The starting design, a 74-residue minibinder, was modelled against a MaoC family dehydratase N-terminal domain-containing protein from a Deltaproteobacteria bacterium.

Target sequence: MAVTAPYKQLIGRSTDPVMMEVEKGQIRRFAAAIGEDGAIHYDEALAKEAGFTSLVGPPTFASALHTTAGLYDELGLDDSNIMHAEEEYEYFRPIVAGDEINVTHAIADIYDKQTPTGSLVFVVIETRGNDTKGRPVFKGRRVLVELKRD

Starting design: SNPDYGFLPKVRLRLQLVEKDDDHELTVYKYENQAGQPVFPVALFNLKTKRQKVKSILADTIEEGIKIFKKKIS

This is the structural model for those sequences.
């Protein structure tokens, strides 16, 4: 029996939506923290001149909307031995200040990989960010690895 | 009002390598994961559709990271 057997019943489990408000200050602070220098992340007039409704979130900004407190508990996961292995996003449009985004997370898959030192358990989490009318804004995918097993 | 980012992975810009043609812009970032390993978020922005893909690539160097990213999206 694969070491994933206790986890397989979690596949398909999803969080309740959490509405995340995107604010100008949030975008500015995130952009500064990652060293992003494009004016559209800081200057609303220049962002509007470039064709956006307000400040634009940098390419990695979805990670700021990515996880809420209790996420792993809500999905039934024990995060004490979990680390990130992969992370990716697809944006259907840029995130801008003033957006209201409903964020949900779901376990899409759980699988194992045998190594010389034991088994690694991989958990795939898909994240969806939709606007208040249900239209997709972004999709995210994370792969988490349980670091200790057997 | 959103909560702070204390429990999310932080992305730190150490490098900003941009490749651009008429249709696409590629931007590369760098941070260290929880194990202290270098990770390269690579962003591919479509200038015409405004859609964007970002993949965080575990690699030893920026050049390797870009190579892996390009292979994954080909």
């Amino acid at each position: 029996m694969a070491v994933t057997a206790p986890y397989k019943q979690l596949i398909g489990r999803s969080t309740d939506p959490v509405m995340m408000e995107v604010e100008k200050g949030q975008i500015r602070r995130f952009a500064a923290a990652i060293g992003e220098d494009g004016a559209i992340h800081y200057d609303e007039a220049l962002a509007k001149e470039a064709g956006f409704t307000s400040l634009v979130g940098p390419p990695t900004f979805a990670s700021a909307l990515h996880t809420t407190a209790g996420l792993y508990d809500e999905l039934g996961l024990d995060d004490s031995n979990i680390m990130h292995a992969e992370e990716e996003y697809e944006y259907f449009r840029p995130i801008v200040a003033g957006d209201e985004i409903n964020v949900t997370h779901a376990i899409a898959d759980i699988y194992d990989k045998q190594t010389p030192t034991g088994s690694l358990v991989f958990v795939v989490i898909e994240t969806r960010g939709n606007d208040t009318k249900g239209r997709p804004v972004f999709k995210g995918r994370r792969v988490l690895v349980e670091l200790k097993r057997d | 009002s959103n909560p702070d980012y204390g429990f999310l992975p932080k992305v730190r810009l150490r490098l900003q390598l941009v490749e651009k043609d008429d249709d696409h812009e590629l931007t590369v970032y760098k941070y260290e994961n929880q194990a202290g390993q270098p990770v390269f978020p690579v962003a591919l922005f479509n200038l015409k559709t405004k859609r964007q893909k970002v993949k965080s690539i575990l690699a030893d160097t920026i050049e390797e990271g870009i190579k892996i990213f390009k292979k994954k999206i080909s």

The binder's fourth strand lay along a target strand, with binder Q52, V54 and S56 making backbone hydrogen bonds to target Y91, Y89 and E87. Binder R51 and K55 formed salt bridges with target E90 and E88, while binder Y29, A43, Q52 and V54 gathered around target P59. Nearer the binder's N-terminus, Y5, V11 and L13 met target A64, T60 and I34, respectively. All structures and outcomes described here were computed, and none was checked by experiment.

The first round tested Y29F in the binder's second strand, where the tyrosine rested against target P59 and hydrogen-bonded to E36. Predicted affinity was lower, and the starting design remained the baseline. The variant could not be placed reliably on the target. Phenylalanine lacks only the hydroxyl, which suggests that the bond to E36 mattered.

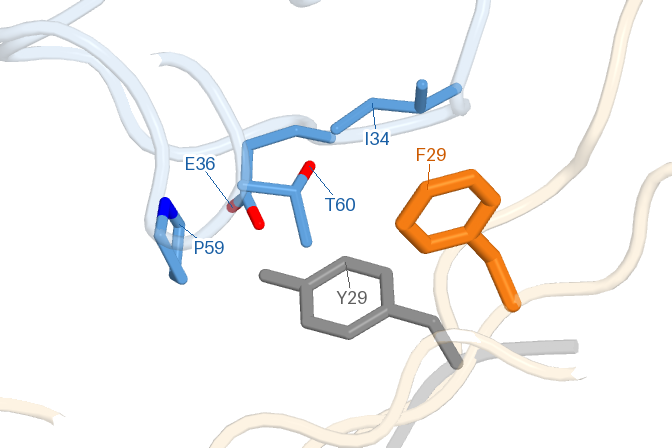
Y29F near target I34, E36, P59 and T60, with the old side chain gray, the new one orange and target residues blue. Each close-up shows one of several predicted models, with close polar atoms joined by dashes; the text counts only contacts that most of the models share.

Next came K67E, at a position in the binder's helix that had no persistent contact with the target. Predicted affinity was higher, and this became the baseline. The glutamate made no lasting contact either, but the pose shifted: binder L13 reached target T60, R14 hydrogen-bonded to the backbone of A33, and L15 paired backbones with I34. The benefit was presumably indirect, and the contacts did not reveal how the charge reversal produced it.

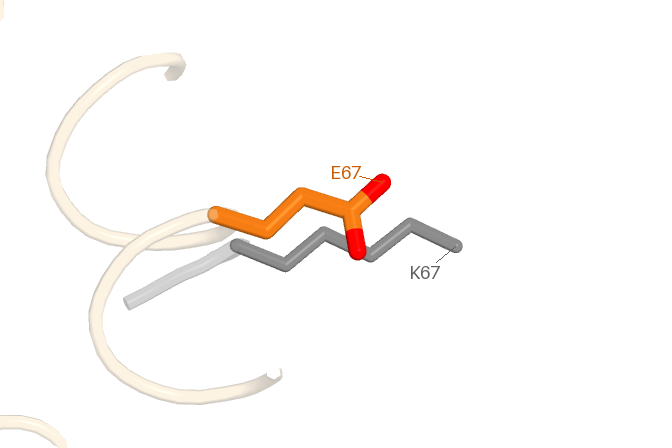
K67E, with no target residue close enough to be drawn.

The third round combined Q34M/K55D. Binder Q34, in a loop, had touched target M83 and hydrogen-bonded to the backbone of H84, while K55 had its salt bridge with E88. The pair gave a much lower predicted affinity, with no dependable pose. Methionine cannot donate the amide's hydrogen bond, and aspartate would set a negative charge beside E88, so either change could have been responsible.

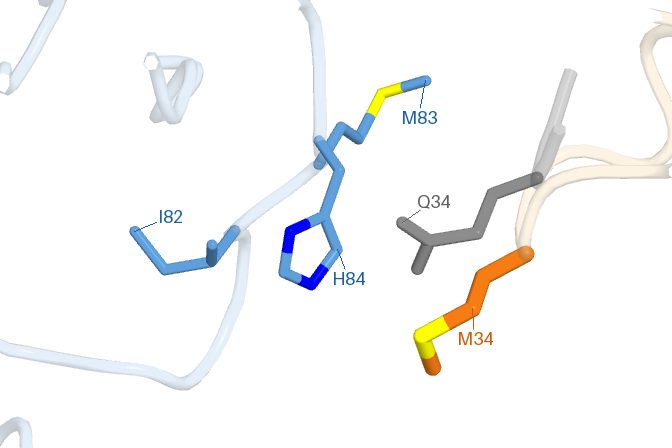
Q34M laid onto the earlier pose, beside target I82, M83 and H84.

L8Q altered the binder's N-terminal loop, where the leucine leaned on target F30 and S63. The variant was lower in predicted affinity. It adopted a different pose, with the glutamine against target P59. A polar amide was probably a poor substitute for leucine on this partly hydrophobic surface.

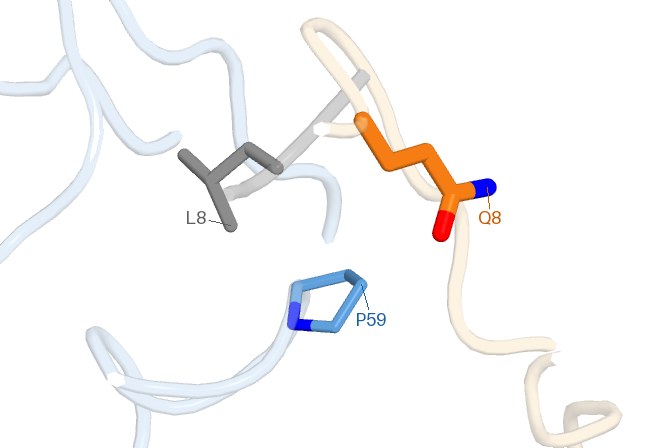
L8Q near target P59, with the old binder laid onto the new pose.

In R14H/V54L, one change replaced the binder arginine bonded to the backbone of target A33, and the other replaced the valine that paired with Y89 and touched P59 and Y91. Predicted affinity was far lower, and no credible placement emerged. Histidine may have been too short to reach A33, or leucine a poor fit where a compact, strand-favoring valine had been; the two effects could not be separated.

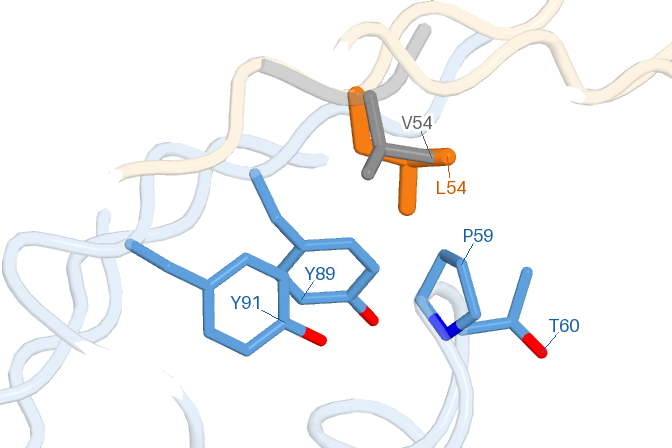
V54L laid onto the earlier pose, among target P59, T60, Y89 and Y91.

The sixth round introduced Y5L at a binder loop residue lying against target A64. Predicted affinity was essentially unchanged, and the change was not kept. The pose differed, with the leucine on target F92, so the result said little about which side chain suited the original site.

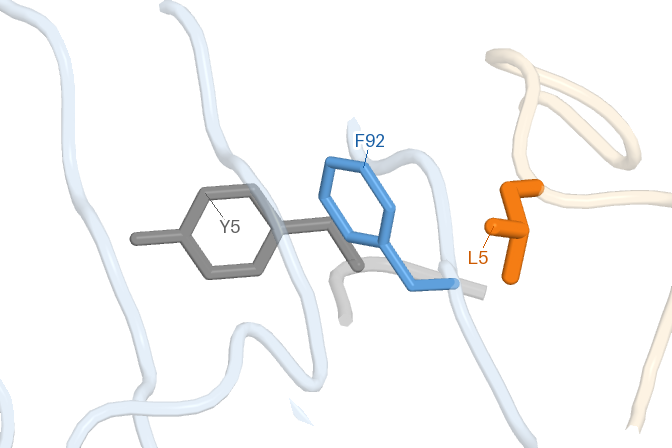
Y5L near target F92, with the old binder laid onto the new pose.

Y29S returned to the binder tyrosine, which now touched target I34, P59 and T60 as well as bonding to E36. The model gave a lower affinity. Serine held no stable contact, and the pose slid: binder R14 gained a salt bridge with target D37, but the contacts acquired with K67E disappeared. Taken with Y29F, this suggested that the site needed both the ring and a hydroxyl held at its far end.

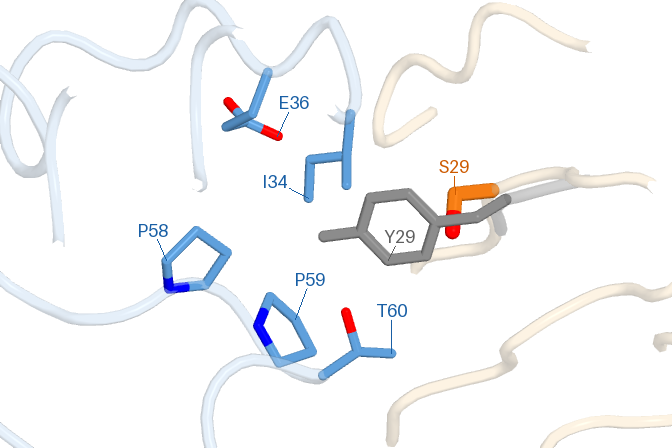
Y29S near target I34, E36, P58, P59 and T60.

S56R changed a serine in the binder's fourth strand that hydrogen-bonded to the backbone of target E87 through both its main chain and its side chain. Predicted affinity was much lower. The arginine kept the backbone pairing, formed a salt bridge with E87 and bonded to the backbone of H84, but binder L13 and Y29 lost touch with target T60. Accommodating the long side chain may have cost more than its new bonds returned.

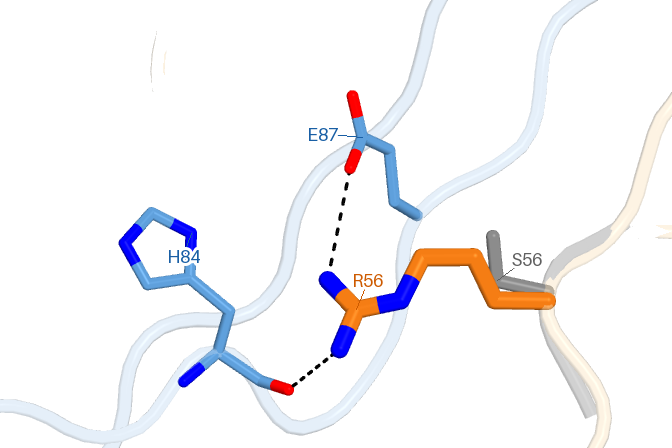
S56R beside target H84 and E87.

The ninth round made Q52M, further back along the same binder strand, where the glutamine lay against target P59 and Y91 and paired backbones with Y91. A far higher predicted affinity made this the new baseline. Methionine kept exactly the same partners. The likely explanation was chemical: between a proline and an aromatic ring, a flexible nonpolar chain can fill the space without burying an amide that has no hydrogen-bond partner.

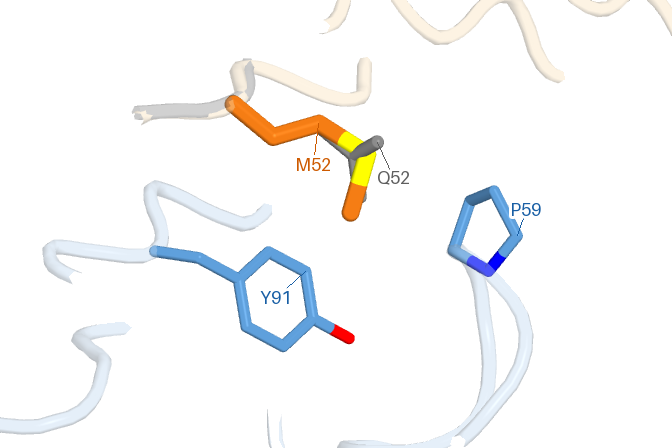
Q52M beside target P59 and Y91.

F7Q replaced a ring in the binder's N-terminal loop that rested on target H84 and E87. The resulting predicted affinity was far lower. Glutamine found no lasting partner, and the salt bridge from binder R51 to target E90 was also lost. The broad, flat phenylalanine had probably anchored the loop, even though these neighbors were polar.

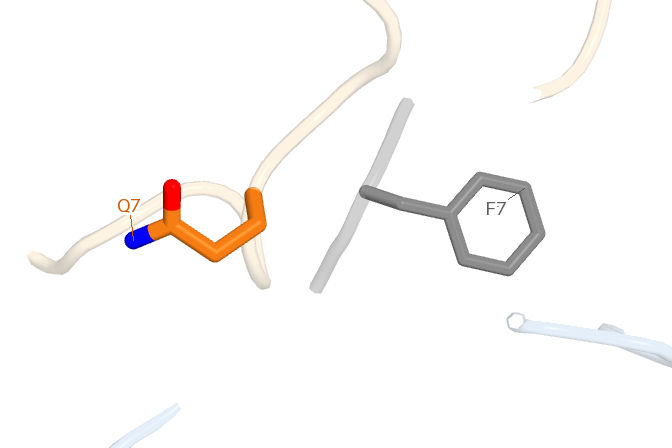
F7Q with the old binder laid onto the new pose and no target residue close enough to be drawn.

The eleventh round paired L8F/L58I. Binder L8 was by then touching target S63 and E87, whereas L58, in the fourth strand, had no consistent contact. Predicted affinity came out higher, and both changes entered the baseline. F8 lay against target T60, S63, E87 and Y89, with its backbone bonded to S63 and E87. Binder Y5 and F7 gained backbone hydrogen bonds to target R142 and S63, respectively, and F7 reached L144. I58 stayed clear of the target. The larger ring plausibly seated the loop more fully, although neither change was tested alone.

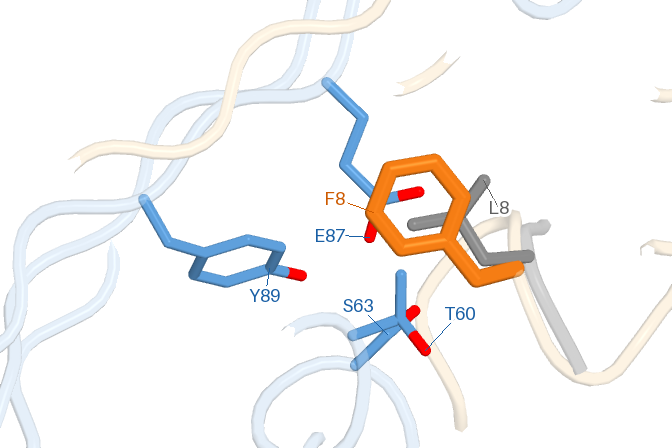
L8F among target T60, S63, E87 and Y89.

R14M addressed the arginine in the binder's first strand, which bonded to the backbone of target A33 and lay along I34. Predicted affinity was substantially lower. Methionine made no enduring contact, the pose moved, and binder Y5 and F7 lost their backbone bonds to target R142 and S63. A long hydrogen-bond donor seemed to be needed here, which would also be consistent with the R14H/V54L result.

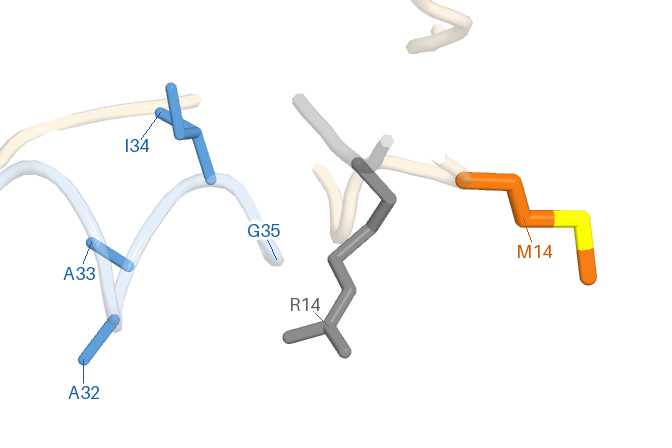
R14M near target A32, A33, I34 and G35.

F45Y added a hydroxyl to a ring in the binder's third strand that touched target P94. This left predicted affinity about where it was, and the baseline kept F45. Tyrosine made the same contact, and its hydroxyl apparently added nothing.

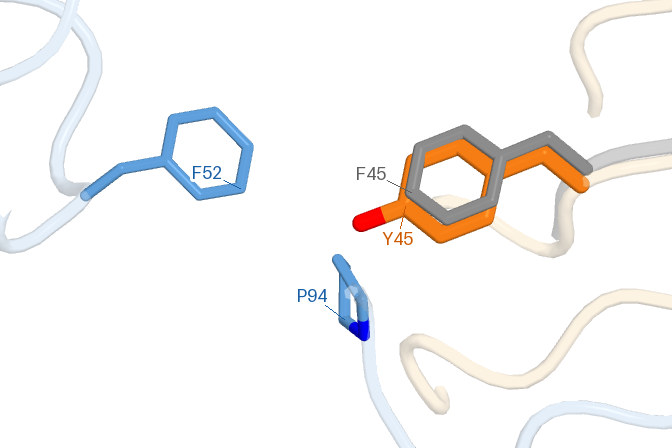
F45Y near target F52 and P94.

With P3N, the binder gave up a proline that sat against target Y72. Predicted affinity hardly differed, so the change was not carried forward. Asparagine only grazed target Y72 and D79, implying that this position near the chain's end contributed little.

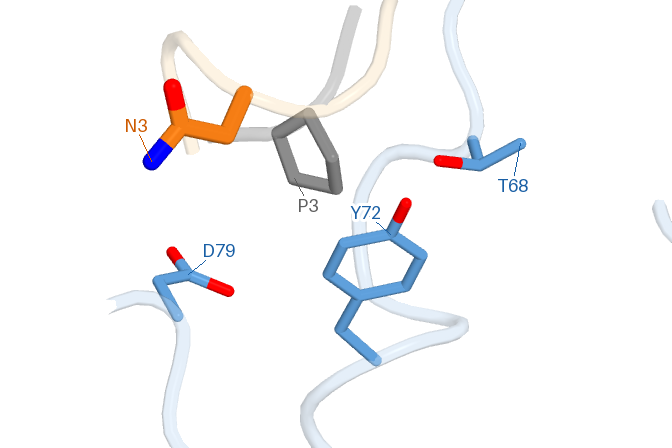
P3N near target T68, Y72 and D79.

S56R was then tried on the updated baseline, where the binder serine still bonded to the backbone of target E87. Once again, predicted affinity was far lower. The arginine retained the pairing with E87 and bonded to the backbones of H84 and A85, while binder Q34 lost its bonds to the backbones of I82 and H84. In both backgrounds, arginine gained local contacts as others were lost, suggesting that it was too large for the site.

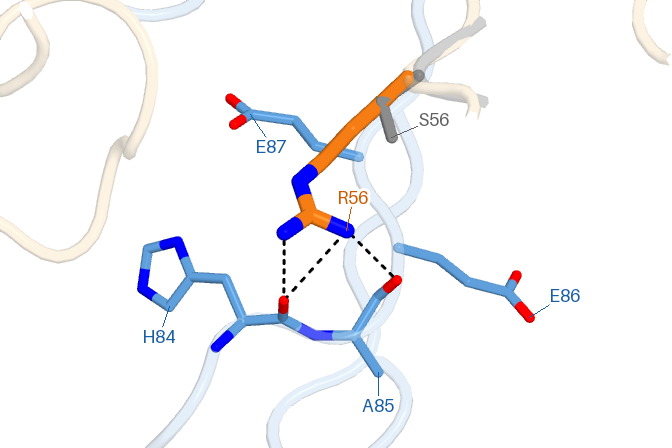
S56R beside target H84, A85, E86 and E87.

The sixteenth round tested K53R/K55L in the binder's fourth strand, where K53 lay against target E90 and K55 formed its salt bridge with E88. Together they gave a much lower predicted affinity. R53 and L55 still touched the same glutamates, but the salt bridge was gone, as were the binder's contacts from Y5 to target R142 and from F7 to E86 and R142. Losing the charge at position 55 was a plausible cause, as in Q34M/K55D, though that position was never changed alone.

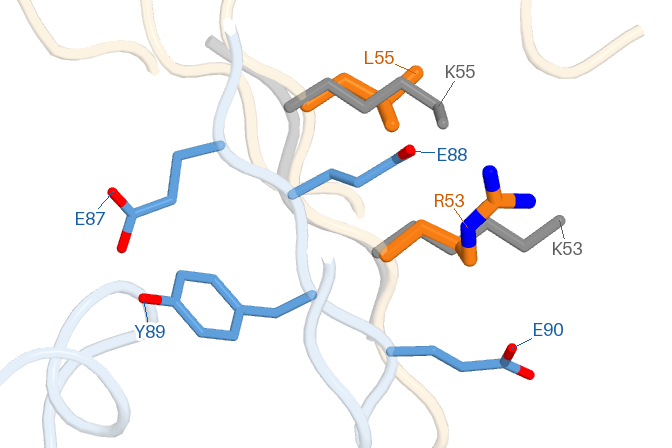
K53R/K55L beside target E87, E88, Y89 and E90.

The best design overall was the baseline set in the eleventh round, carrying L8F/Q52M/L58I/K67E. Its predicted affinity was far higher than that of the starting design, and its interface was modelled with confidence.

Final design: SNPDYGFFPKVRLRLQLVEKDDDHELTVYKYENQAGQPVFPVALFNLKTKRMKVKSIIADTIEEGIEIFKKKIS

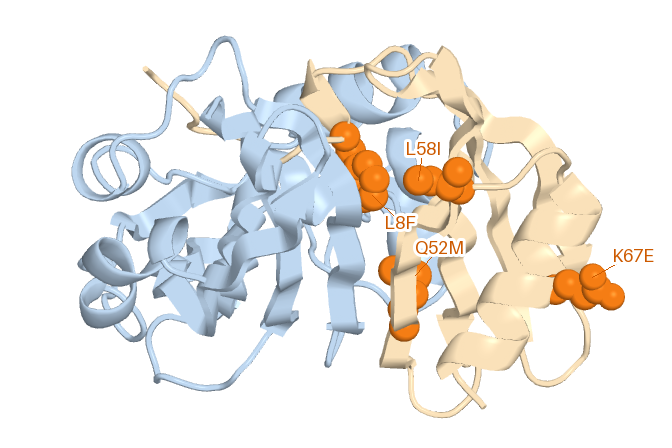
The final complex, with the target pale blue, the binder pale orange and the side chains that differ from the start as orange spheres.

For this target, the predictions favored a binder strand paired with target E87, Y89 and Y91, carrying a nonpolar methionine at position 52 against target P59 and Y91 and a small serine at 56. Valine at binder position 54 and lysine at 55, facing target E88, appeared worth keeping, as did Q34, although the evidence came only from paired changes. The binder's N-terminal loop fared best with aromatic rings at 7 and 8, with the caveat that F8 arrived alongside I58. Binder Y29 supplied a ring for target P59 and a hydroxyl for E36, R14 a long donor for the backbone of target A33, and E67 helped without direct contact. Binder positions 3, 5 and 45 tolerated the changes tried. The predictions argued against glutamine at binder positions 7, 8 or 52, against removing the hydrogen-bonding groups at 14 and 29, and against arginine at 56, even when it offered a new salt bridge.